Researcher: The target is FAD assembly factor SdhE from Alphaproteobacteria: MDGLELRRKRAVYRALHRGTKELDLILGRYAEARVPLMEEAQLASFETVLAAQDPDVDLWIRKGDAPGELSAIVAEIRDFYRL

The starting minibinder is: SVDLNALSKKERKEYLKREKEKENPIMLKENIPANKAAIKVLKVKVKLVKKYGLGGAFSPEGRKAALKELRADIQGSKNMIKIYKQHL

Computed backbone of the complex, before any changes:
């Protein structure tokens, strides 16, 4: 298993188990569907979302007001749910 | 799938606990009603701010800002309901 694939699997795990049951469901389903297809730059952006605090992530998903460097990956998460 | 050997002991314990809890659909059914109730409360707050300027909205600018925030909160709860329904 190469290093990028290991990072992808760890990102899926972190998405499933980050803090609240609500965010685990939301980020987990997105991660299971999309992280296996991510290349380096997109994965790094998603890993940055995973490192953020739960209240910030919850707000970004609900309202779409993520910081500039995270706006694209958050928009992709919201688009996955047709928001 | 997750490689449990790549996780710390604490991470592994939390992973297994959450996998068990994800098999419980009550969580999703409770979350939708909670967001619907939040929308109802927020809509009442919108009416009160419009009529009385609650929450410090004594100027037209303050009232507009308060209403914008309340309406964004309503939309946020609607967004969460939309997400949760996709899990059912």
């Amino acid at each position: 298993m190469d290093g990028l694939e290991l990072r992808r699997k760890r990102a899926v795990y972190r998405a499933l188990h980050r803090g609240t049951k609500e965010l685990d469901l939301i980020l987990g389903r997105y991660a299971e569907a999309r992280v296996p297809l991510m290349e380096e730059a997109q994965l790094a952006s998603f890993e940055t979302v995973l490192a953020a605090q739960d209240p910030d992530v919850d707000l970004w998903i609900r309202k779409g007001d993520a910081p500039g460097e995270l706006s694209a990956i958050v928009a992709e998460i919201r688009d996955f749910y047709r928001l | 799938s997750v490689d449990l050997n790549a996780l710390s002991k604490k991470e592994r314990k939390e992973y297994l606990k959450r996998e068990k809890e994800k098999e419980n659909p009550i969580m999703l059914k409770e979350n939708i009603p909670a967001n619907k109730a939040a929308i109802k409360v927020l809509k009442v707050k919108v009416k009160l701010v419009k009529k009385y300027g609650l929450g410090g909205a004594f100027s037209p600018e303050g009232r507009k800002a308060a209403l914008k925030e309340l309406r964004a909160d309503i939309q946020g709860s609607k967004n969460m309901i939309k997400i949760y329904k996709q899990h059912l």

Modeller: All structures and binding effects here are computed predictions, not measurements.

Researcher: The first trial makes A72V and K82R in the binder's second helix. A72 grazes target K63, while K82 lies against target R82 and L83 and hydrogen-bonds to the R82 backbone. How would binding shift?

Modeller: It would probably not shift, so the starting design remains the running best. The pose moves and valine packs against target K63. Arginine, also long and positive, keeps the lysine's contacts.

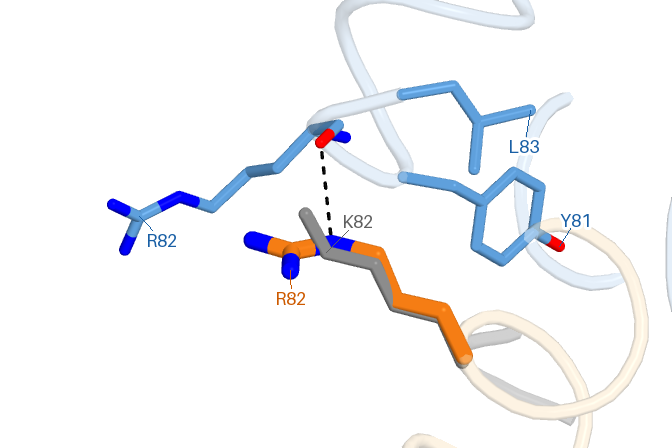
K82R beside target Y81, R82 and L83, with the old side chain gray, the new one orange and target residues blue. Only one of the repeated predictions is pictured each time, with dashes for its possible hydrogen bonds; a bond that most other predictions lack is treated as absent in the text.

Researcher: Binder D73 forms a salt bridge with target K63. Binder Q86 rests on target Y81 and hydrogen-bonds to its backbone and to target R29. Is the D73W, Q86M version a better binder?

Modeller: No, it is predicted to be far poorer, with no reliable docking. Both edits remove polar groups, and either could be responsible.

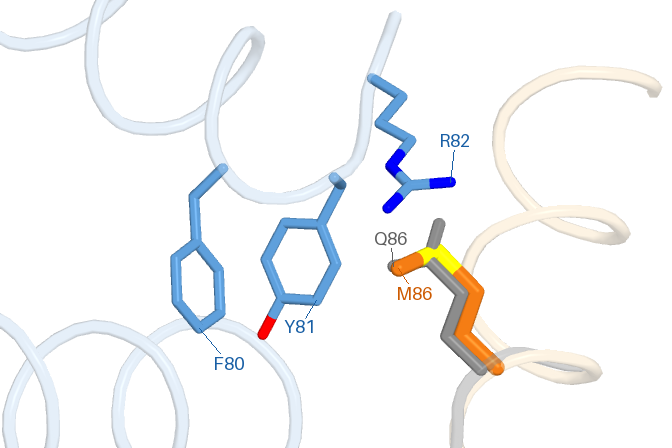
Q86M with target F80, Y81 and R82.

Researcher: Binder N35, in the first helix, brushes target R62, as binder A72 does target K63. Say what N35T with A72T does to the interaction.

Modeller: Nothing notable; the predicted interaction holds, though the pose moves. Binder T35 has no lasting contact and T72 packs against target K63, suggesting that these peripheral contacts matter little.

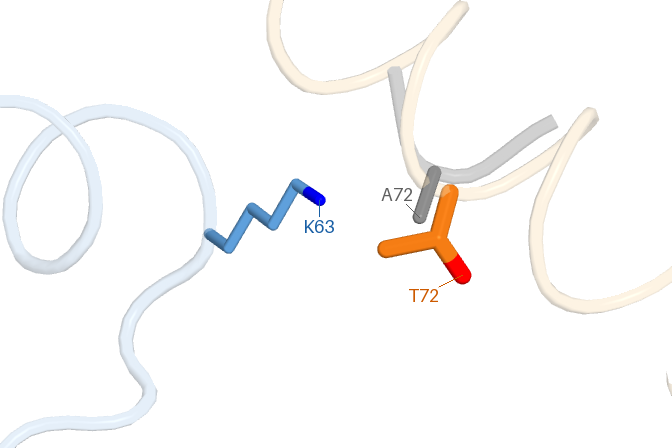
A72T with target K63.

Researcher: Binder E19 has no regular partner, and binder Y84 leans on target E22. Should E19K with Y84R be avoided?

Modeller: Yes, predicted binding drops sharply and no convincing complex forms. Arginine could in principle pair with that glutamate, but losing the aromatic ring may matter more. E19K could also contribute.

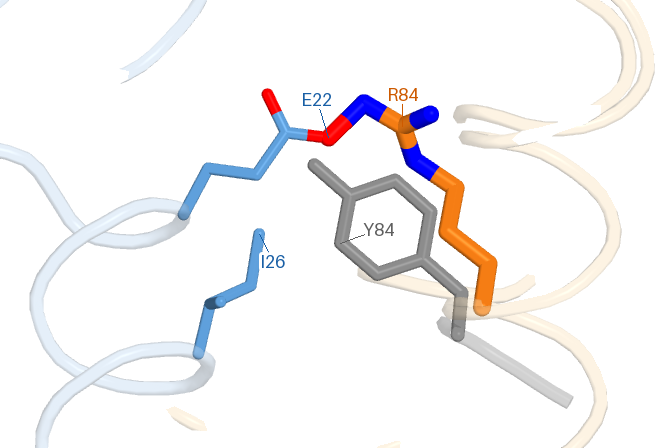
Y84R with target E22 and I26.

Researcher: Binder R18 touches target H17 and pairs with target D24. Binder I83 nestles against target I26, Y81 and L83. How would binding respond to R18G and I83A?

Modeller: It would likely weaken greatly, and the placement becomes uncertain. Alanine probably underfills that hydrophobic patch, while glycine removes a salt bridge and may destabilize the first helix.

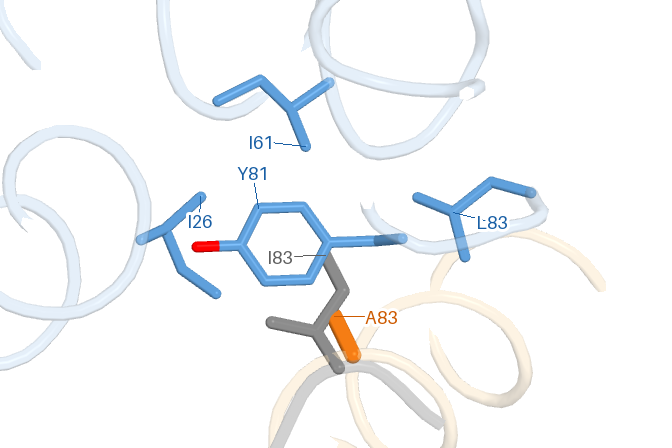
I83A with target I26, I61, Y81 and L83.

Researcher: Binder N31 sits against target E22, and binder G76 just reaches target R62. Does N31E with G76S make a better binder?

Modeller: No, a much poorer one in the prediction, without a dependable pose. The new glutamate may repel target E22, or serine may crowd a spot that only fits glycine.

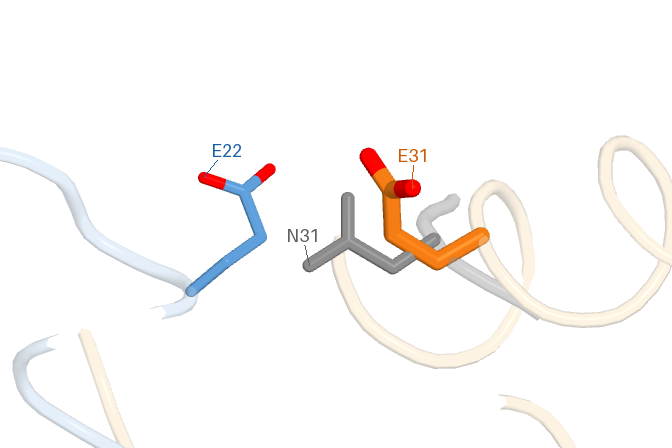
N31E with target E22.

Researcher: Binder L28 contacts target L25, and binder I83 covers target I26, Y81 and L83. What do L28I and I83K do to the interaction?

Modeller: They are predicted to loosen it severely, leaving the docking unresolved. Burying a charge among hydrophobic residues seems costlier than swapping leucine for its isomer, though neither edit appears alone.

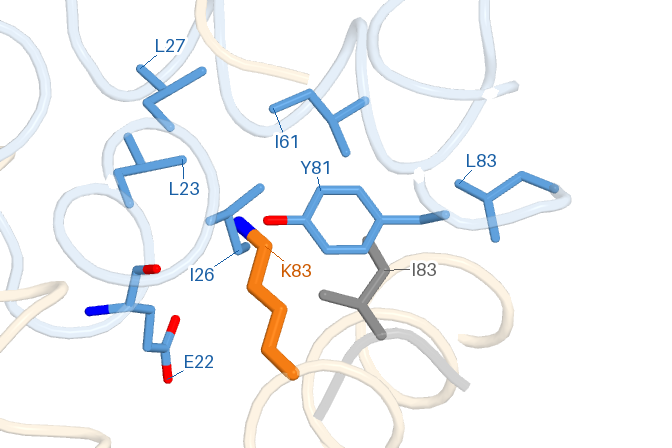
I83K laid onto the earlier design's pose, near target I26, I61, Y81 and L83.

Researcher: Binder P33, in the first helix, has no steady partner. Binder H87, ending the second, meets target L25, R29 and Y81. Should P33K with H87L be avoided?

Modeller: No, it boosts predicted binding greatly, and this design becomes the running best. Binder L87 packs against target L25, I26 and R29, a surface that plausibly prefers leucine to polar histidine. Binder K33 makes no lasting contact, but replacing proline may steady the helix, so the credit cannot be divided. Elsewhere, binder E23 gains a salt bridge with target K21, binder N24 meets target L25, and binder Q86 hydrogen-bonds to target R82.

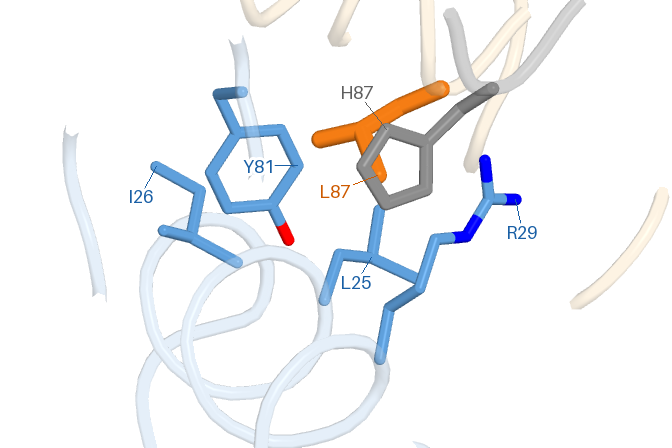
H87L with target L25, I26, R29 and Y81.

Researcher: Binder M80 lies against target R62, and binder K82 against target R82 and L83. How would binding shift with M80Y and K82R?

Modeller: It would likely weaken. Tyrosine adds contacts with target I26, D58 and I61, including a hydrogen bond to D58. However, binder Y84 loses a hydrogen bond to target E22, and the new arginine stops packing against target R82. K82R looked harmless earlier, so the bulky ring may be the problem.

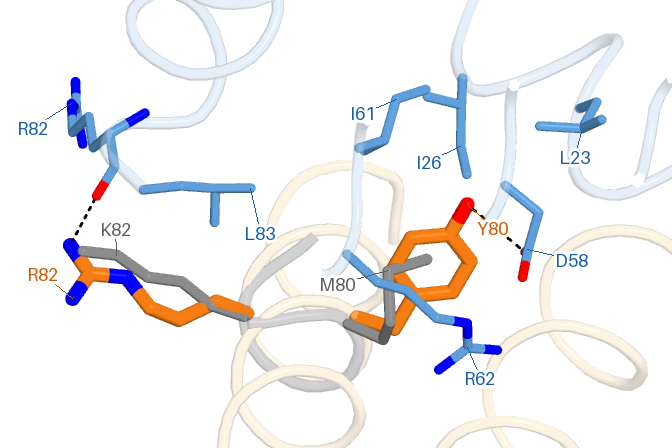
M80Y and K82R with target I26, D58, I61, R62, R82 and L83.

Researcher: Binder N79 hydrogen-bonds to the target R62 backbone and touches target L83. Binder L87 covers target L25, I26 and R29. Does the N79D, L87F version beat the running best?

Modeller: No, they are predicted to be on par. Aspartate trades the backbone bond for a salt bridge with target R78. Phenylalanine keeps the leucine's partners and adds target Y81, so a larger hydrophobic group apparently fits.

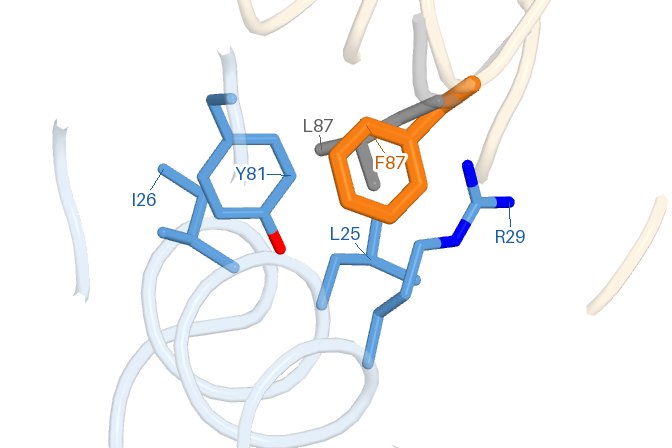
L87F with target L25, I26, R29 and Y81.

Researcher: Binder K82 hydrogen-bonds to the target R82 backbone, and binder L87 rests on target L25, I26 and R29. Say what K82L with L87R does.

Modeller: It loosens the modelled interaction drastically, and no trustworthy pose emerges. Leucine's side chain cannot hydrogen-bond, and arginine would bring positive charge to a greasy patch beside target R29. Either might explain it.

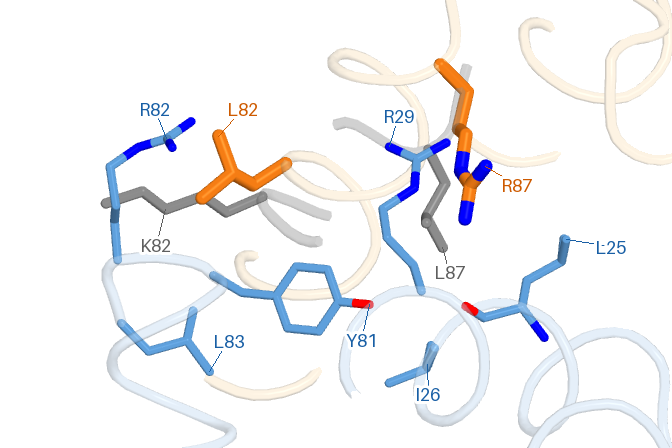
L87R and K82L laid onto the earlier design's pose, near target L25, I26, R29, R82 and L83.

Researcher: Binder G76 skims target R62, and binder L87 touches target L25, I26 and R29. Should G76N with L87I be avoided?

Modeller: Yes, predicted binding falls steeply. Isoleucine swaps target R29 for Y81. Asparagine presses against target R62 and K63, and binder D73 loses its salt bridge. As with G76S, a side chain here may obstruct close approach.

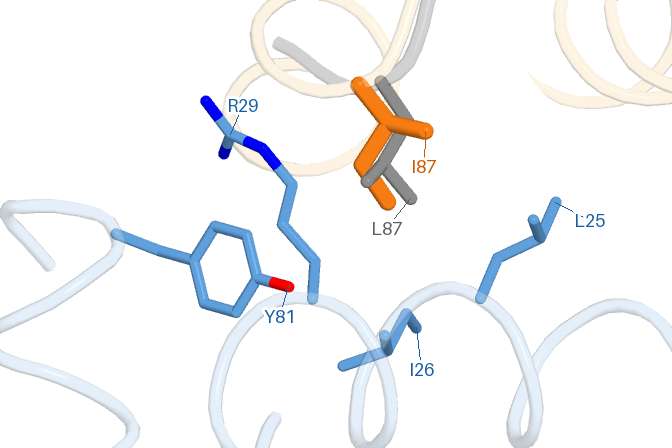
L87I with target L25, I26, R29 and Y81.

Researcher: Binder L28 touches target L25, and binder D73 pairs with target K63. How would L28A and D73E affect binding?

Modeller: It would probably stay about the same. Alanine loses its contact and glutamate hardly reaches target K63, so both original interactions seem dispensable. Binder M27 may compensate by packing against target E22 and L25.

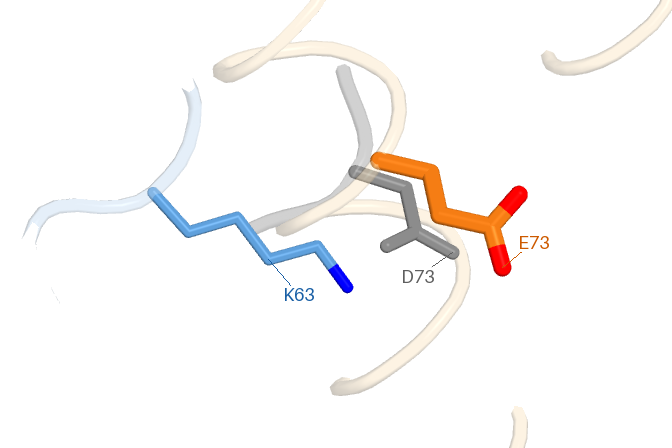
D73E with target K63.

Researcher: Binder P25, in the first helix, has no consistent partner, and binder A72 grazes target K63. Is the P25N, A72S version a better binder?

Modeller: Yes, it is predicted to be better and becomes the running best. Binder N25 has no steady contact and S72 still only grazes target K63, although binder M27 now meets target E22. These contacts do not really explain the gain; removing proline may help the helix.

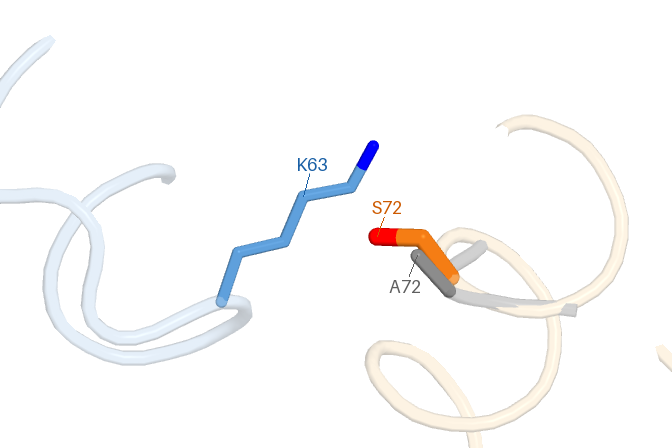
A72S with target K63.

Researcher: Binder I83 packs against target I26, Y81 and L83, and binder Q86 hydrogen-bonds to target R29, Y81 and R82. What do I83R and Q86D do to the interaction?

Modeller: They are expected to loosen it greatly, with no credible docking. Arginine probably suits the hydrophobic patch poorly, and aspartate may be too short to keep glutamine's bonds.

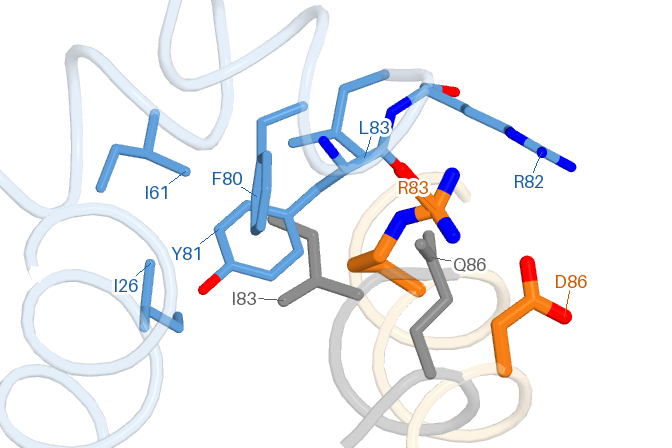
I83R and Q86D with target I26, I61, Y81, R82 and L83.

Researcher: Binder D73 pairs with target K63, and binder L87 contacts target L25, I26 and R29. Should D73G with L87I be avoided?

Modeller: Not necessarily; the prediction is neutral, and the running best stands. Glycine gives up the salt bridge, and isoleucine packs against target L25, I26 and Y81. That suggests G76N caused the earlier drop with L87I.

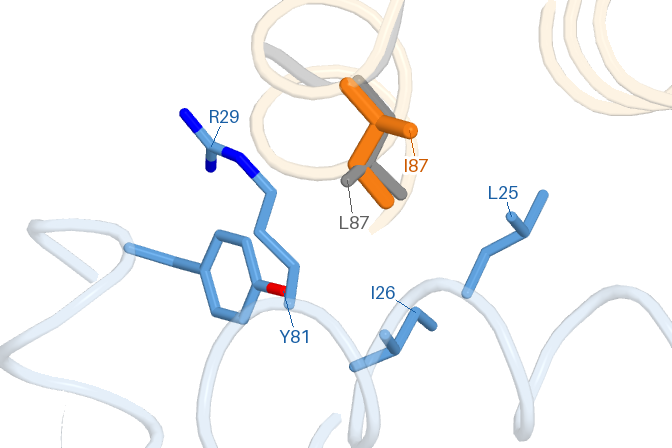
L87I with target L25, I26, R29 and Y81.

Researcher: Which design is best overall?

Modeller: The one carrying P25N, P33K, A72S and H87L, predicted to bind far better than the start, with a confidently modelled interface: SVDLNALSKKERKEYLKREKEKENNIMLKENIKANKAAIKVLKVKVKLVKKYGLGGAFSPEGRKAALKELRSDIQGSKNMIKIYKQLL

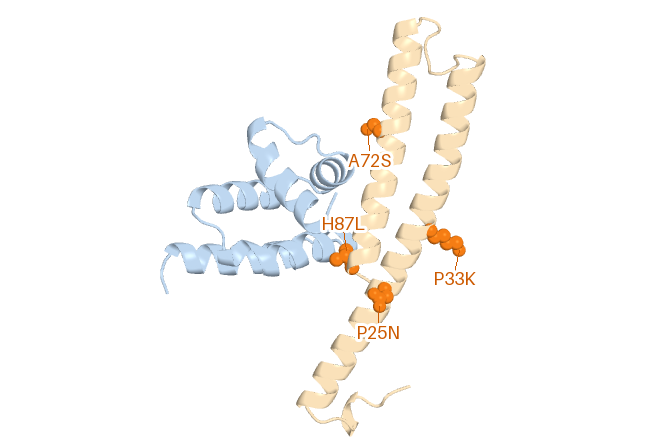
The final complex, with the target pale blue, the binder pale orange and side chains that differ from the start as orange spheres.

Researcher: What does this target want from a binder?

Modeller: The predictions favor hydrophobic side chains over target L25, I26, Y81 and L83. That means isoleucine at binder position 83, and leucine at 87, where phenylalanine or isoleucine also seems acceptable. Around them, they favor lysine or arginine at binder 82 and glutamine at 86 for hydrogen bonds to the target backbone, methionine at 80 against target R62, tyrosine at 84 against target E22, and glycine at 76. Both improvements also remove a proline from the binder's first helix.

They disfavor positive charge at binder 83 or 87, shrinking 83, and enlarging 76 or 80, though all of this is inferred from paired edits. Binder L28 and the D73 salt bridge appear optional, and extra contacts alone do not ensure stronger predicted binding.